# Fitting a nanobody to an ester cyclase, one mutation at a time

The target is an ester cyclase from Actinomycetes.

Target sequence: MTAGHTGAEAVYARYLLVLDERRWEDLGAVVHDEVTHDGRLMTREQFADLLREDVATIPDLRYELRALVVDGDHLAARLWFDCTPVRPFRGVDTRGQRVAFAEHAFYELVDGRIRSIESVVDVDAVRRQVQGG

Starting nanobody, numbered sequentially along the chain: EVQLQESGGGLVQAGGSLRLSCAASGRTRSIYLMGWFRQAPGKEREFVAEIIPILNVPYYADSVKGRFTISRDNAKNTVYLQMNSLKPEDTAVYYCAAVKDFDDDSLYWGQGTQVTVSS

In silico complex, binder last:
């Protein structure tokens, strides 16, 4: 049934499913043993710890893809979040308010697994929503 | 585990349109792929369209490109098949299918919905 989809699309879909389901034990199928995240080299387990902290901060976190561009082993994604942090998020105390914001990320795959991630989270949007609310 | 329920089939004249729905229920969060197959009497089941719902990336059989559109509503765990410019050769039972996560490659089928296109 996966005929017609690229290998990169399959990897990214599985990555988002692992994140949405909190199946950290399955990260090795989609993330390399070592990954560079925003210029910082870390092990896959260190990266999983960052993801666990995201979920601890935002228990209702869900990953919605709004755009995907694939070129060989490179992907660019626009992600959308509409969620309720229960701790300060990226230095912003949301006071239990629901917030919506984007993340734009670039990925590089090596041997069919994510090796590099560079991303920007729209923290200004979060800050504006809590100041306005 | 995962249950699939098709709806929207029926009788339509050639050139007409129908919209099929497939609602997934049960343990749906790990559905990687959803799609449609069809089977005419005396023929093998054939691929029609598929979508990776979390990515919203569709693919189509050549015989339906430009006439059929697959789409999804992730909030309802539902995929749709909009069938336009229907032809008598589109007459078949249409089956929804889903594949769960990559670790067991599970394939689930609905019971099917009849589409009949009259001349």

The structures and the effects on binding described here are all a prediction model's reasonable guesses; none has been measured.

## 1. L55Y

L55 sits in CDR2 of the binder, where its side chain rests against the target's E9, Y12, A13 and L65. The mutation exchanges this mid-sized aliphatic residue for a larger aromatic one with a polar hydroxyl.

Following L55Y, this binder is predicted to bind the target much less tightly than the starting design, which stays as the template. The model no longer settles on a convincing placement for the mutant, so there are no new contacts to read. Tyrosine's extra bulk is a likely cause, since the leucine already has target residues close around it.

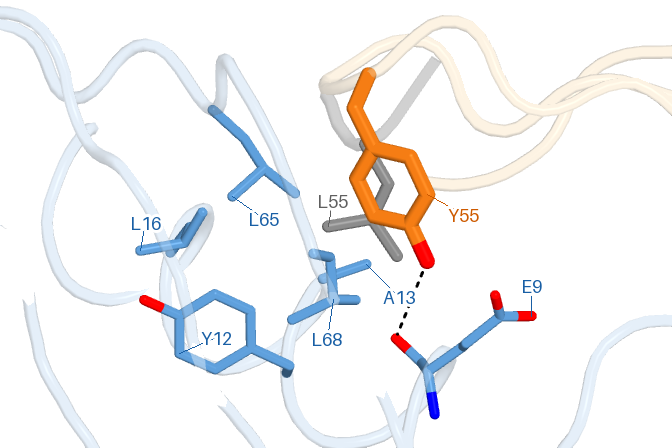
Close-up of L55Y, with the old side chain in gray, the new one in orange and the target's E9, Y12, A13, L16, L65 and L68 in blue. These views use one predicted model apiece and draw its polar contacts as dashes; the description keeps to bonds found in a majority of the models.

## 2. P58L

P58 lies near the end of CDR2 and has only a marginal contact with the target's H5. The mutation puts a flexible, greasy leucine in place of the rigid proline.

For the P58L mutant, binding to the target probably persists unchanged, and the template is kept as it was. L58 finds no lasting partner on the target. Elsewhere, the binder's R29 gains a salt bridge with E21 and its Y32 a hydrogen bond to R14, while Y32 loses A13 and V57 loses H5. The simplest inference is that a side chain with so little to touch has little influence.

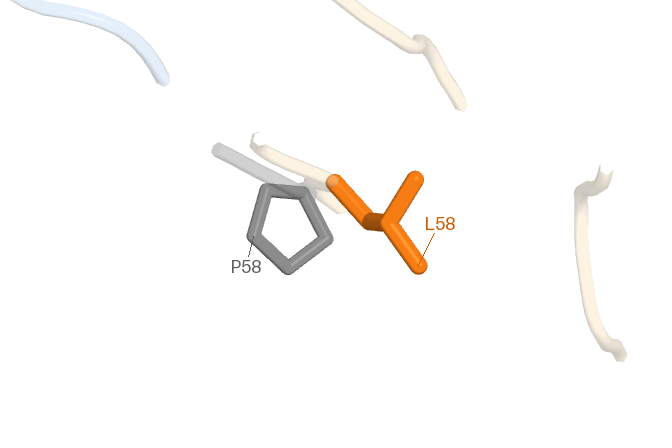
Close-up of P58L, where no target residue is close enough to be drawn.

## 3. I31W

I31 is in CDR1 and just grazes the target's L17. The mutation installs tryptophan, the largest side chain available.

A note on I31W: predicted binding goes down, so I31 stays in the template. The big indole does no more with L17 than the isoleucine did. Meanwhile the binder's Y32 loses A10, E50 loses H5 and I54 loses L17. R29 picks up backbone hydrogen bonds to E21 and R62, but also comes near another positive charge, R22. Perhaps the added bulk disturbs its neighbors without earning a contact of its own.

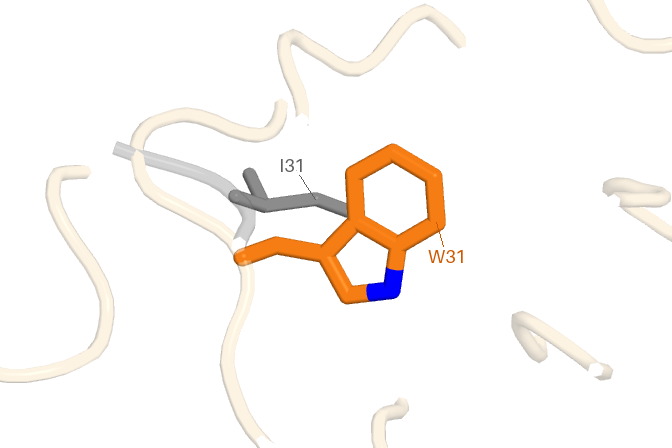
Close-up of I31W, where no target residue is close enough to be drawn.

## 4. L55V

This mutant returns to L55 in CDR2, which still touches E9, Y12, A13 and L65 on the target. Valine keeps the side chain nonpolar but makes it shorter.

Of the two, the template and the L55V mutant, the better predicted binder of the target is the mutant, and V55 is carried forward. V55 keeps E9, A13 and L65, gives up Y12 and gains L68. Some contacts shift elsewhere: I52 now reaches A10, while S30 loses its backbone hydrogen bond to E21. A compact, nonpolar side chain seems to suit this spot, which is consistent with the poor showing of the bulkier tyrosine.

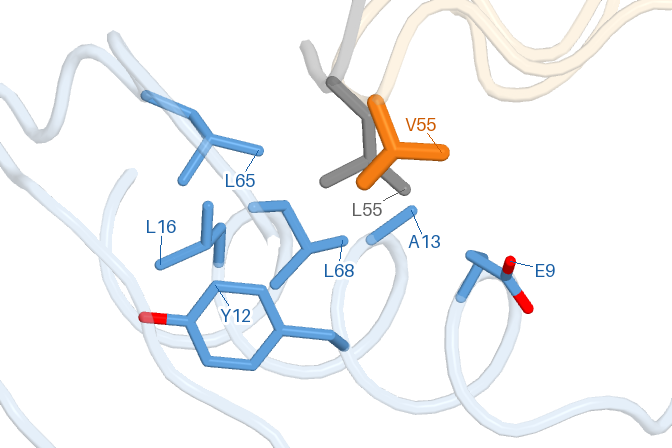
Close-up of L55V beside the target's E9, Y12, A13, L16, L65 and L68.

## 5. D101V

D101 belongs to CDR3 and makes only slight contact with the target's L17 and R23. The mutation replaces its negative charge with a branched, nonpolar side chain.

If D101V is made, the binder is expected to bind the target better, and V101 joins V55 in the template. V101 now rests firmly against L17. The gain comes even though the neighboring F102 loses R14 and A29, and R29 loses R62. A likely reason is that valine is a better match than a charged aspartate for a leucine on the target.

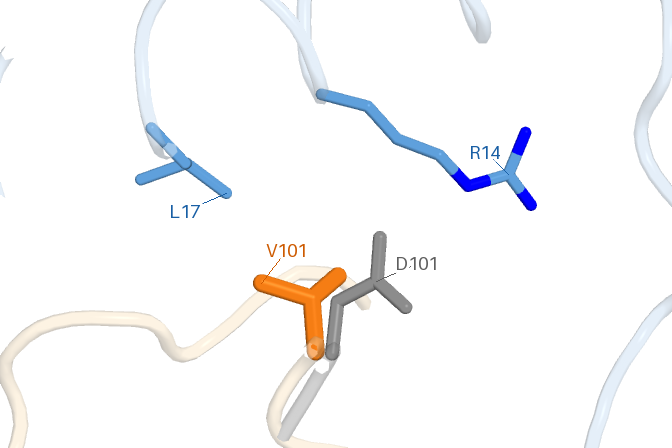
Close-up of D101V beside the target's R14 and L17.

## 6. I54A

I54, in CDR2, lies against A13, L16 and L17 of the target, all nonpolar. Alanine preserves the greasy character but removes most of the side chain.

With I54A introduced, the predicted affinity of the binder for the target falls, and I54 is retained. A54 still meets A13 but no longer reaches L16 or L17. The loss of that nonpolar contact area probably accounts for the decline.

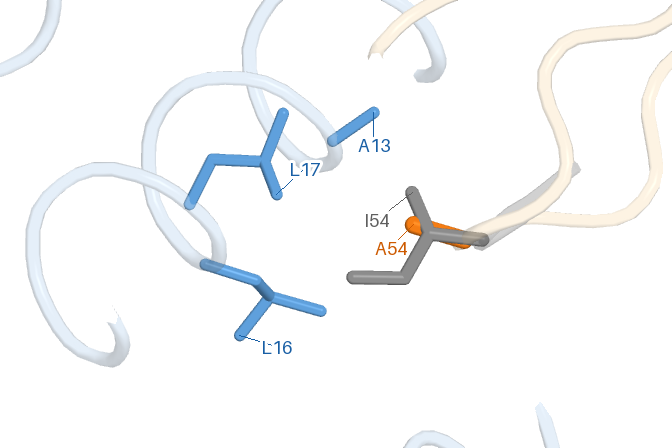
Close-up of I54A beside the target's A13, L16 and L17.

## 7. Y32H and F102Y

Two mutations arrive together. In CDR1, Y32 hydrogen-bonds to the target's R14 and also lies against R14 and L17; it becomes histidine. In CDR3, F102 touches L17, V18, E21, R23 and D26; it becomes tyrosine, which adds a hydroxyl to the ring.

Following Y32H and F102Y, this binder is predicted to bind the target much less tightly, and neither mutation is kept. H32 holds on to L17 alone, with R14 lost. Y102 keeps E21, R23 and D26 but drops the nonpolar L17 and V18. Both changes cost contacts, and the pair cannot show which one matters more.

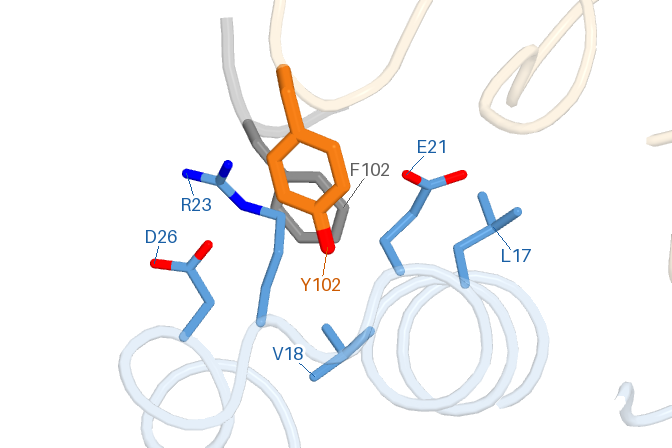
Close-up of F102Y beside the target's L17, V18, E21, R23 and D26.

## 8. R29L

R29, in CDR1, lies along the target's E21, with the like charge of R62 also nearby. Leucine removes the positive charge altogether.

For the R29L mutant, binding to the target probably deteriorates, and by a wide margin, so R29 remains. L29 has no stable contact with the target. Y32 also loses both R14 and L17, and I52 loses H5, although I31 gains L17 and F102 gains R14. Leucine cannot offer the acidic E21 an opposite charge, which may be part of the problem.

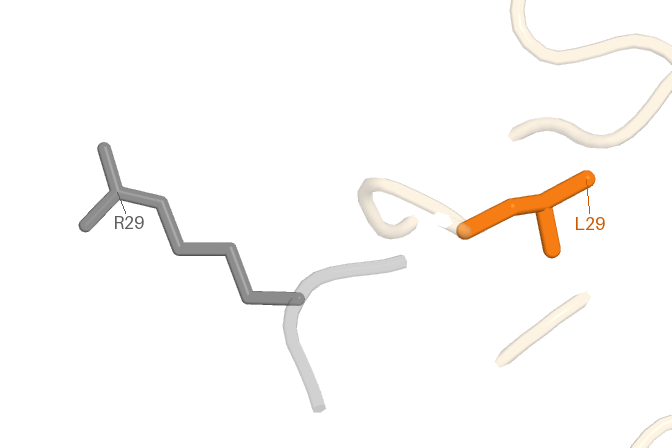
Close-up of R29L, with the old binder laid onto the new pose and no target residue close enough to be drawn.

## 9. Y32L

Here Y32 is changed on its own. In the template it hydrogen-bonds to the target's R14 and lies against R14 and L17. Leucine gives up the ring and the hydroxyl.

A note on Y32L: predicted binding stays put, and the template keeps Y32. L32 still touches R14 and L17 and adds A13, while E50 gains a hydrogen bond to T2 and F47 a contact with the same residue. The extra nonpolar contact may offset the lost hydrogen bond, so an aromatic ring does not look essential here.

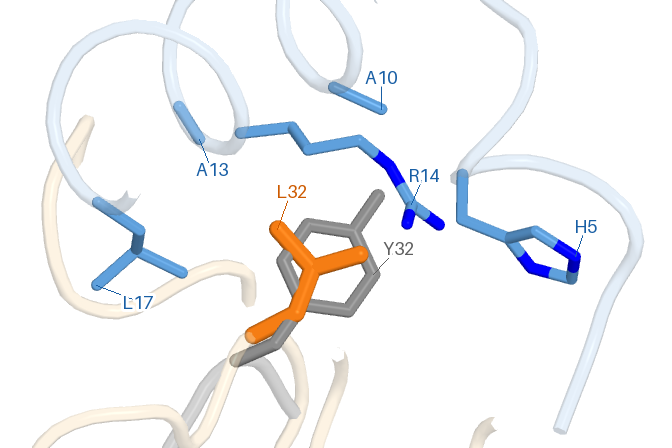
Close-up of Y32L beside the target's H5, A10, A13, R14 and L17.

## 10. S30R and V55P

This mutant also combines two mutations. S30, in CDR1, lightly touches the target's L17 and E21, and becomes a long, positively charged arginine. V55, in CDR2, rests on E9, A13, L65 and L68, and becomes proline.

Of the two, the template and the S30R, V55P mutant, the better predicted binder of the target is the template, by a large margin. The model finds no placement it trusts, so there are no contacts to explain the drop. Proline's rigidity could upset the CDR2 loop, but S30R may be equally to blame.

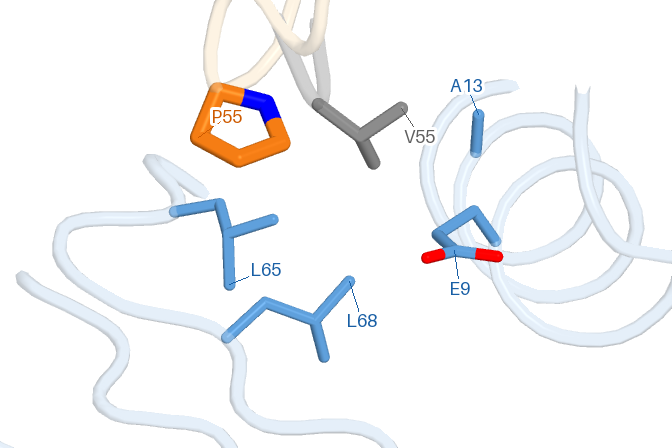
Close-up of V55P beside the target's E9, A13, L65 and L68.

## 11. E50Y

E50, in CDR2, lies at the edge of the target's M1, A3 and H5, with only weak contact in the current template. Tyrosine trades its negative charge for a large aromatic ring.

If E50Y is made, the binder is expected to bind the target worse, and E50 stays. Y50 does rest against M1, a firmer contact than the glutamate had, but I52 loses H5. One new contact with a methionine evidently does not compensate; losing a negative charge close to H5 may contribute.

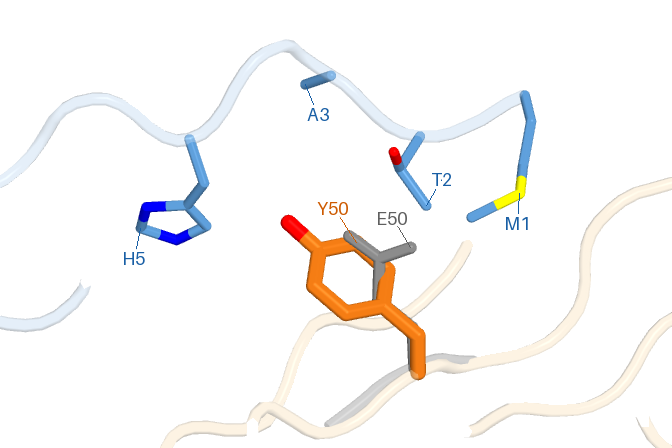
Close-up of E50Y beside the target's M1, T2, A3 and H5.

## 12. Y32E and I54L

Two mutations are made at once. Y32, in CDR1, has its hydrogen bond to the target's R14 and its contact with L17; it becomes a negatively charged glutamate. I54, in CDR2, covers A13, L16 and L17; it becomes leucine, equally greasy but differently branched.

With Y32E and I54L introduced, the predicted affinity of the binder for the target rises, and both are carried forward. E32 forms a salt bridge with R14 and still touches L17. L54 keeps A13 and L16 but lets L17 go. Opposite charges at E32 and R14 offer a natural explanation, yet this mutant alone cannot divide the credit.

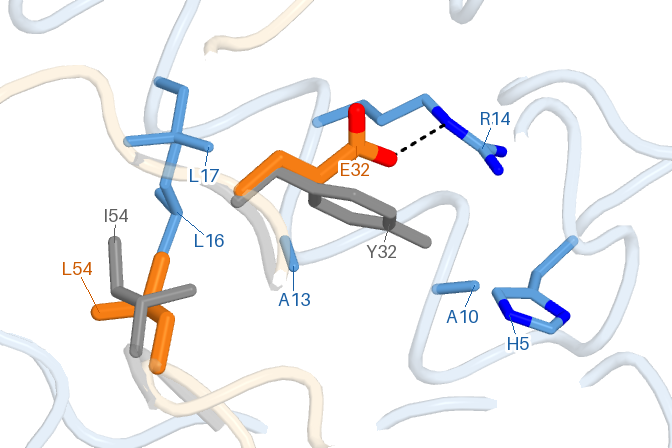
Close-up of I54L and Y32E beside the target's H5, A10, A13, R14, L16 and L17.

## 13. E32L

The template now has E32, salt-bridged to the target's R14 and resting on L17. This mutation replaces it with leucine while L54 stays in place.

Following E32L, this binder is predicted to bind the target less tightly, so E32 is kept. L32 still touches R14 and L17 and gains A13, and L54 regains L17, but the salt bridge is gone. Since only position 32 changes, the result suggests that glutamate's charge is worth more here than leucine's additional nonpolar contact.

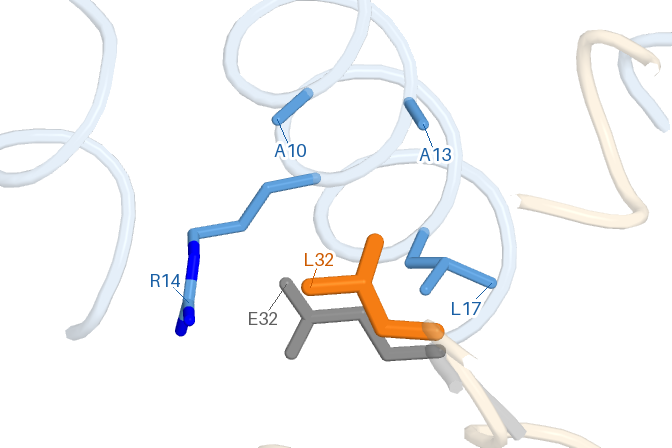
Close-up of E32L beside the target's A10, A13, R14 and L17.

## 14. V57R

V57, in CDR2, rests against the target's E9. Arginine brings a long side chain and a positive charge towards that acid.

For the V57R mutant, binding to the target probably deteriorates, and strongly, so V57 stays. On paper the new contacts look favorable: R57 remains against E9 and forms a salt bridge with it. The contacts do not explain the result.

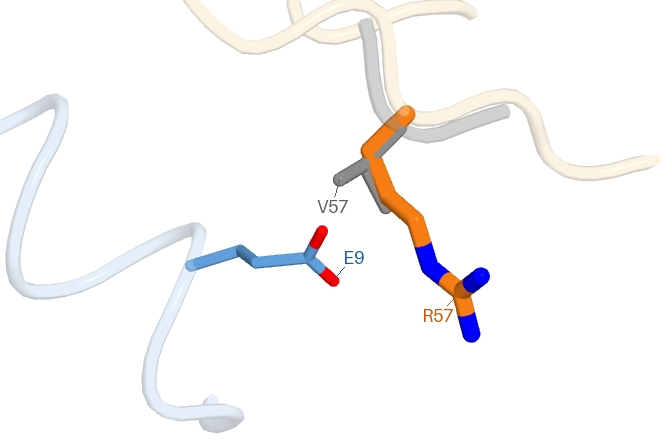
Close-up of V57R beside the target's E9.

## 15. V57R and D105E

V57R is repeated here with a second mutation. V57 again starts out against the target's E9, while D105, in CDR3, has no steady contact with the target. D105E lengthens that side chain and keeps its negative charge.

A note on V57R with D105E: predicted binding goes down, again by a lot, and the template is unchanged. R57 makes the same salt bridge with E9, and E105 remains without a partner. R29 loses its contact with R62. The outcome resembles that of V57R alone, so D105E offers no visible rescue.

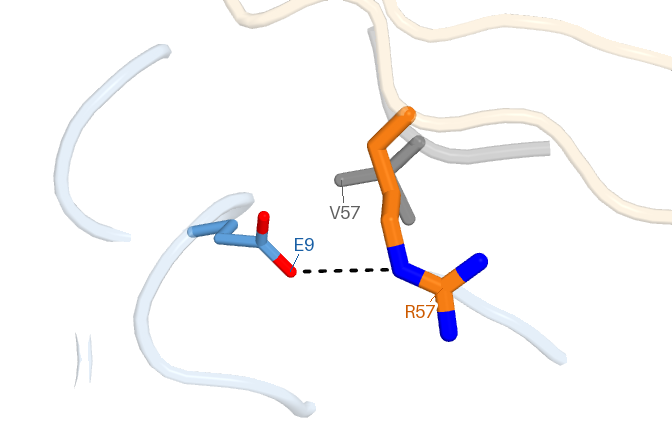
Close-up of V57R, from the mutant that also carries D105E, beside the target's E9.

## 16. R29S

R29, in CDR1, now lies against the target's R62, despite the two like charges. Serine is short, polar and uncharged.

Of the two, the template and the R29S mutant, the better predicted binder of the target is the template. S29 gains a hydrogen bond to E21, and F47 gains T2, but L107 loses M1. With leucine also unfavorable at this position, arginine's length and positive charge seem to be useful near the acidic E21, even with R62 close by.

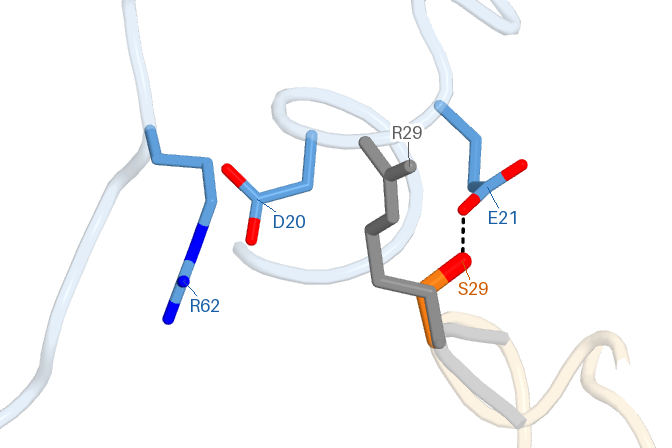
Close-up of R29S beside the target's D20, E21 and R62.

## 17. F102L

F102, in CDR3, touches the target's R14, V18, D26 and A29. Leucine keeps the position nonpolar but removes the aromatic ring.

If F102L is made, the binder is expected to bind the target equally well, and the template keeps F102. L102 holds R14, D26 and A29, loses V18, and gains a hydrogen bond from its backbone to R23. Among the shifts elsewhere, E32 no longer lies against R14, while E50 gains H5. Greasy character, rather than aromaticity, may be what counts at this position.

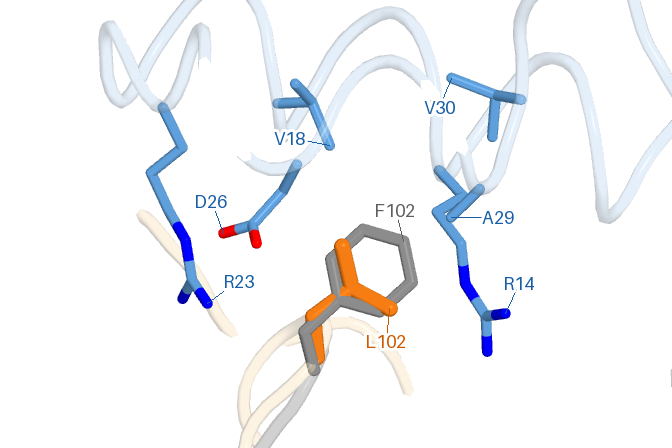
Close-up of F102L beside the target's R14, V18, R23, D26, A29 and V30.

## 18. E32L and D105E

E32L returns, now paired with D105E. E32 holds its salt bridge to the target's R14 and its contact with L17; D105 still has no steady target contact.

With E32L and D105E introduced, the predicted affinity of the binder for the target falls, and neither is adopted. L32 touches A13, R14 and L17 without the salt bridge, and E105 again finds no partner. E50 also loses its hydrogen bond to H5. The result matches E32L alone, so the lost charge pairing is the likelier reason, although D105E is never tested by itself.

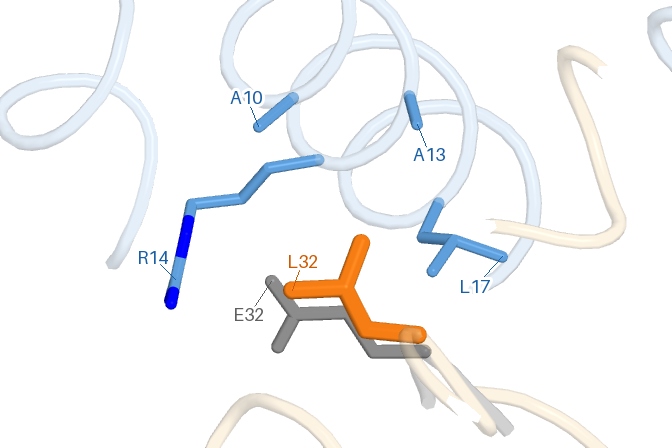
Close-up of E32L, from the mutant that also carries D105E, beside the target's A10, A13, R14 and L17.

## What this target wants from a binder

The best design is the template that has stood since Y32E and I54L were added. It carries Y32E, I54L, L55V and D101V, and is predicted to bind far better than the starting nanobody.

Final sequence: EVQLQESGGGLVQAGGSLRLSCAASGRTRSIELMGWFRQAPGKEREFVAEIIPLVNVPYYADSVKGRFTISRDNAKNTVYLQMNSLKPEDTAVYYCAAVKVFDDDSLYWGQGTQVTVSS

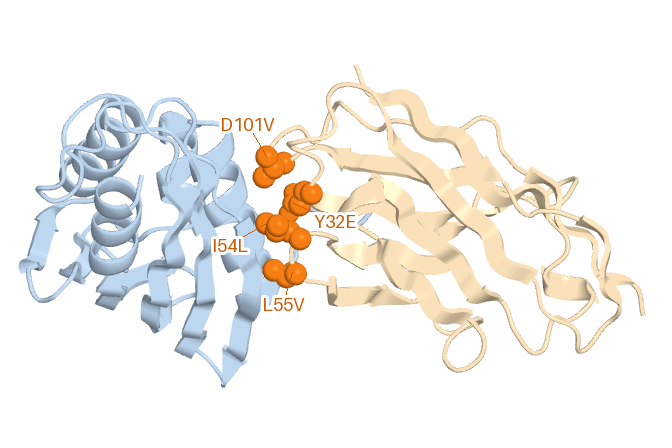
The whole final complex, with the target in pale blue, the binder in pale orange and the side chains that differ from the start as orange spheres.

The predictions favor a compact nonpolar residue at 55, against the target's E9, A13 and L68: valine does better than leucine, and tyrosine much worse. Proline also looks risky there, though it was tested only alongside S30R. Position 54 needs a greasy side chain larger than alanine to cover A13 and L16; whether leucine beats isoleucine is unresolved. At 101, valine is favored over aspartate beside L17.

Charge matters in selected places. Glutamate at 32 pairs with R14 and is preferred to leucine. Arginine at 29 is better kept than replaced by leucine or serine, and glutamate at 50, near H5, is better kept than replaced by tyrosine. A salt bridge is no guarantee, however: arginine at 57 pairs with E9 and still fares badly.

Position 102 accepts phenylalanine or leucine; tyrosine there is doubtful, having been tried only with Y32H. Tryptophan at 31 is best avoided, while position 58 appears tolerant. Around the target's M1, the binder's L33, F37, A97, V99 and L107 form a nonpolar cluster. None of them was varied, so keeping them greasy is a sensible default, not a tested lesson.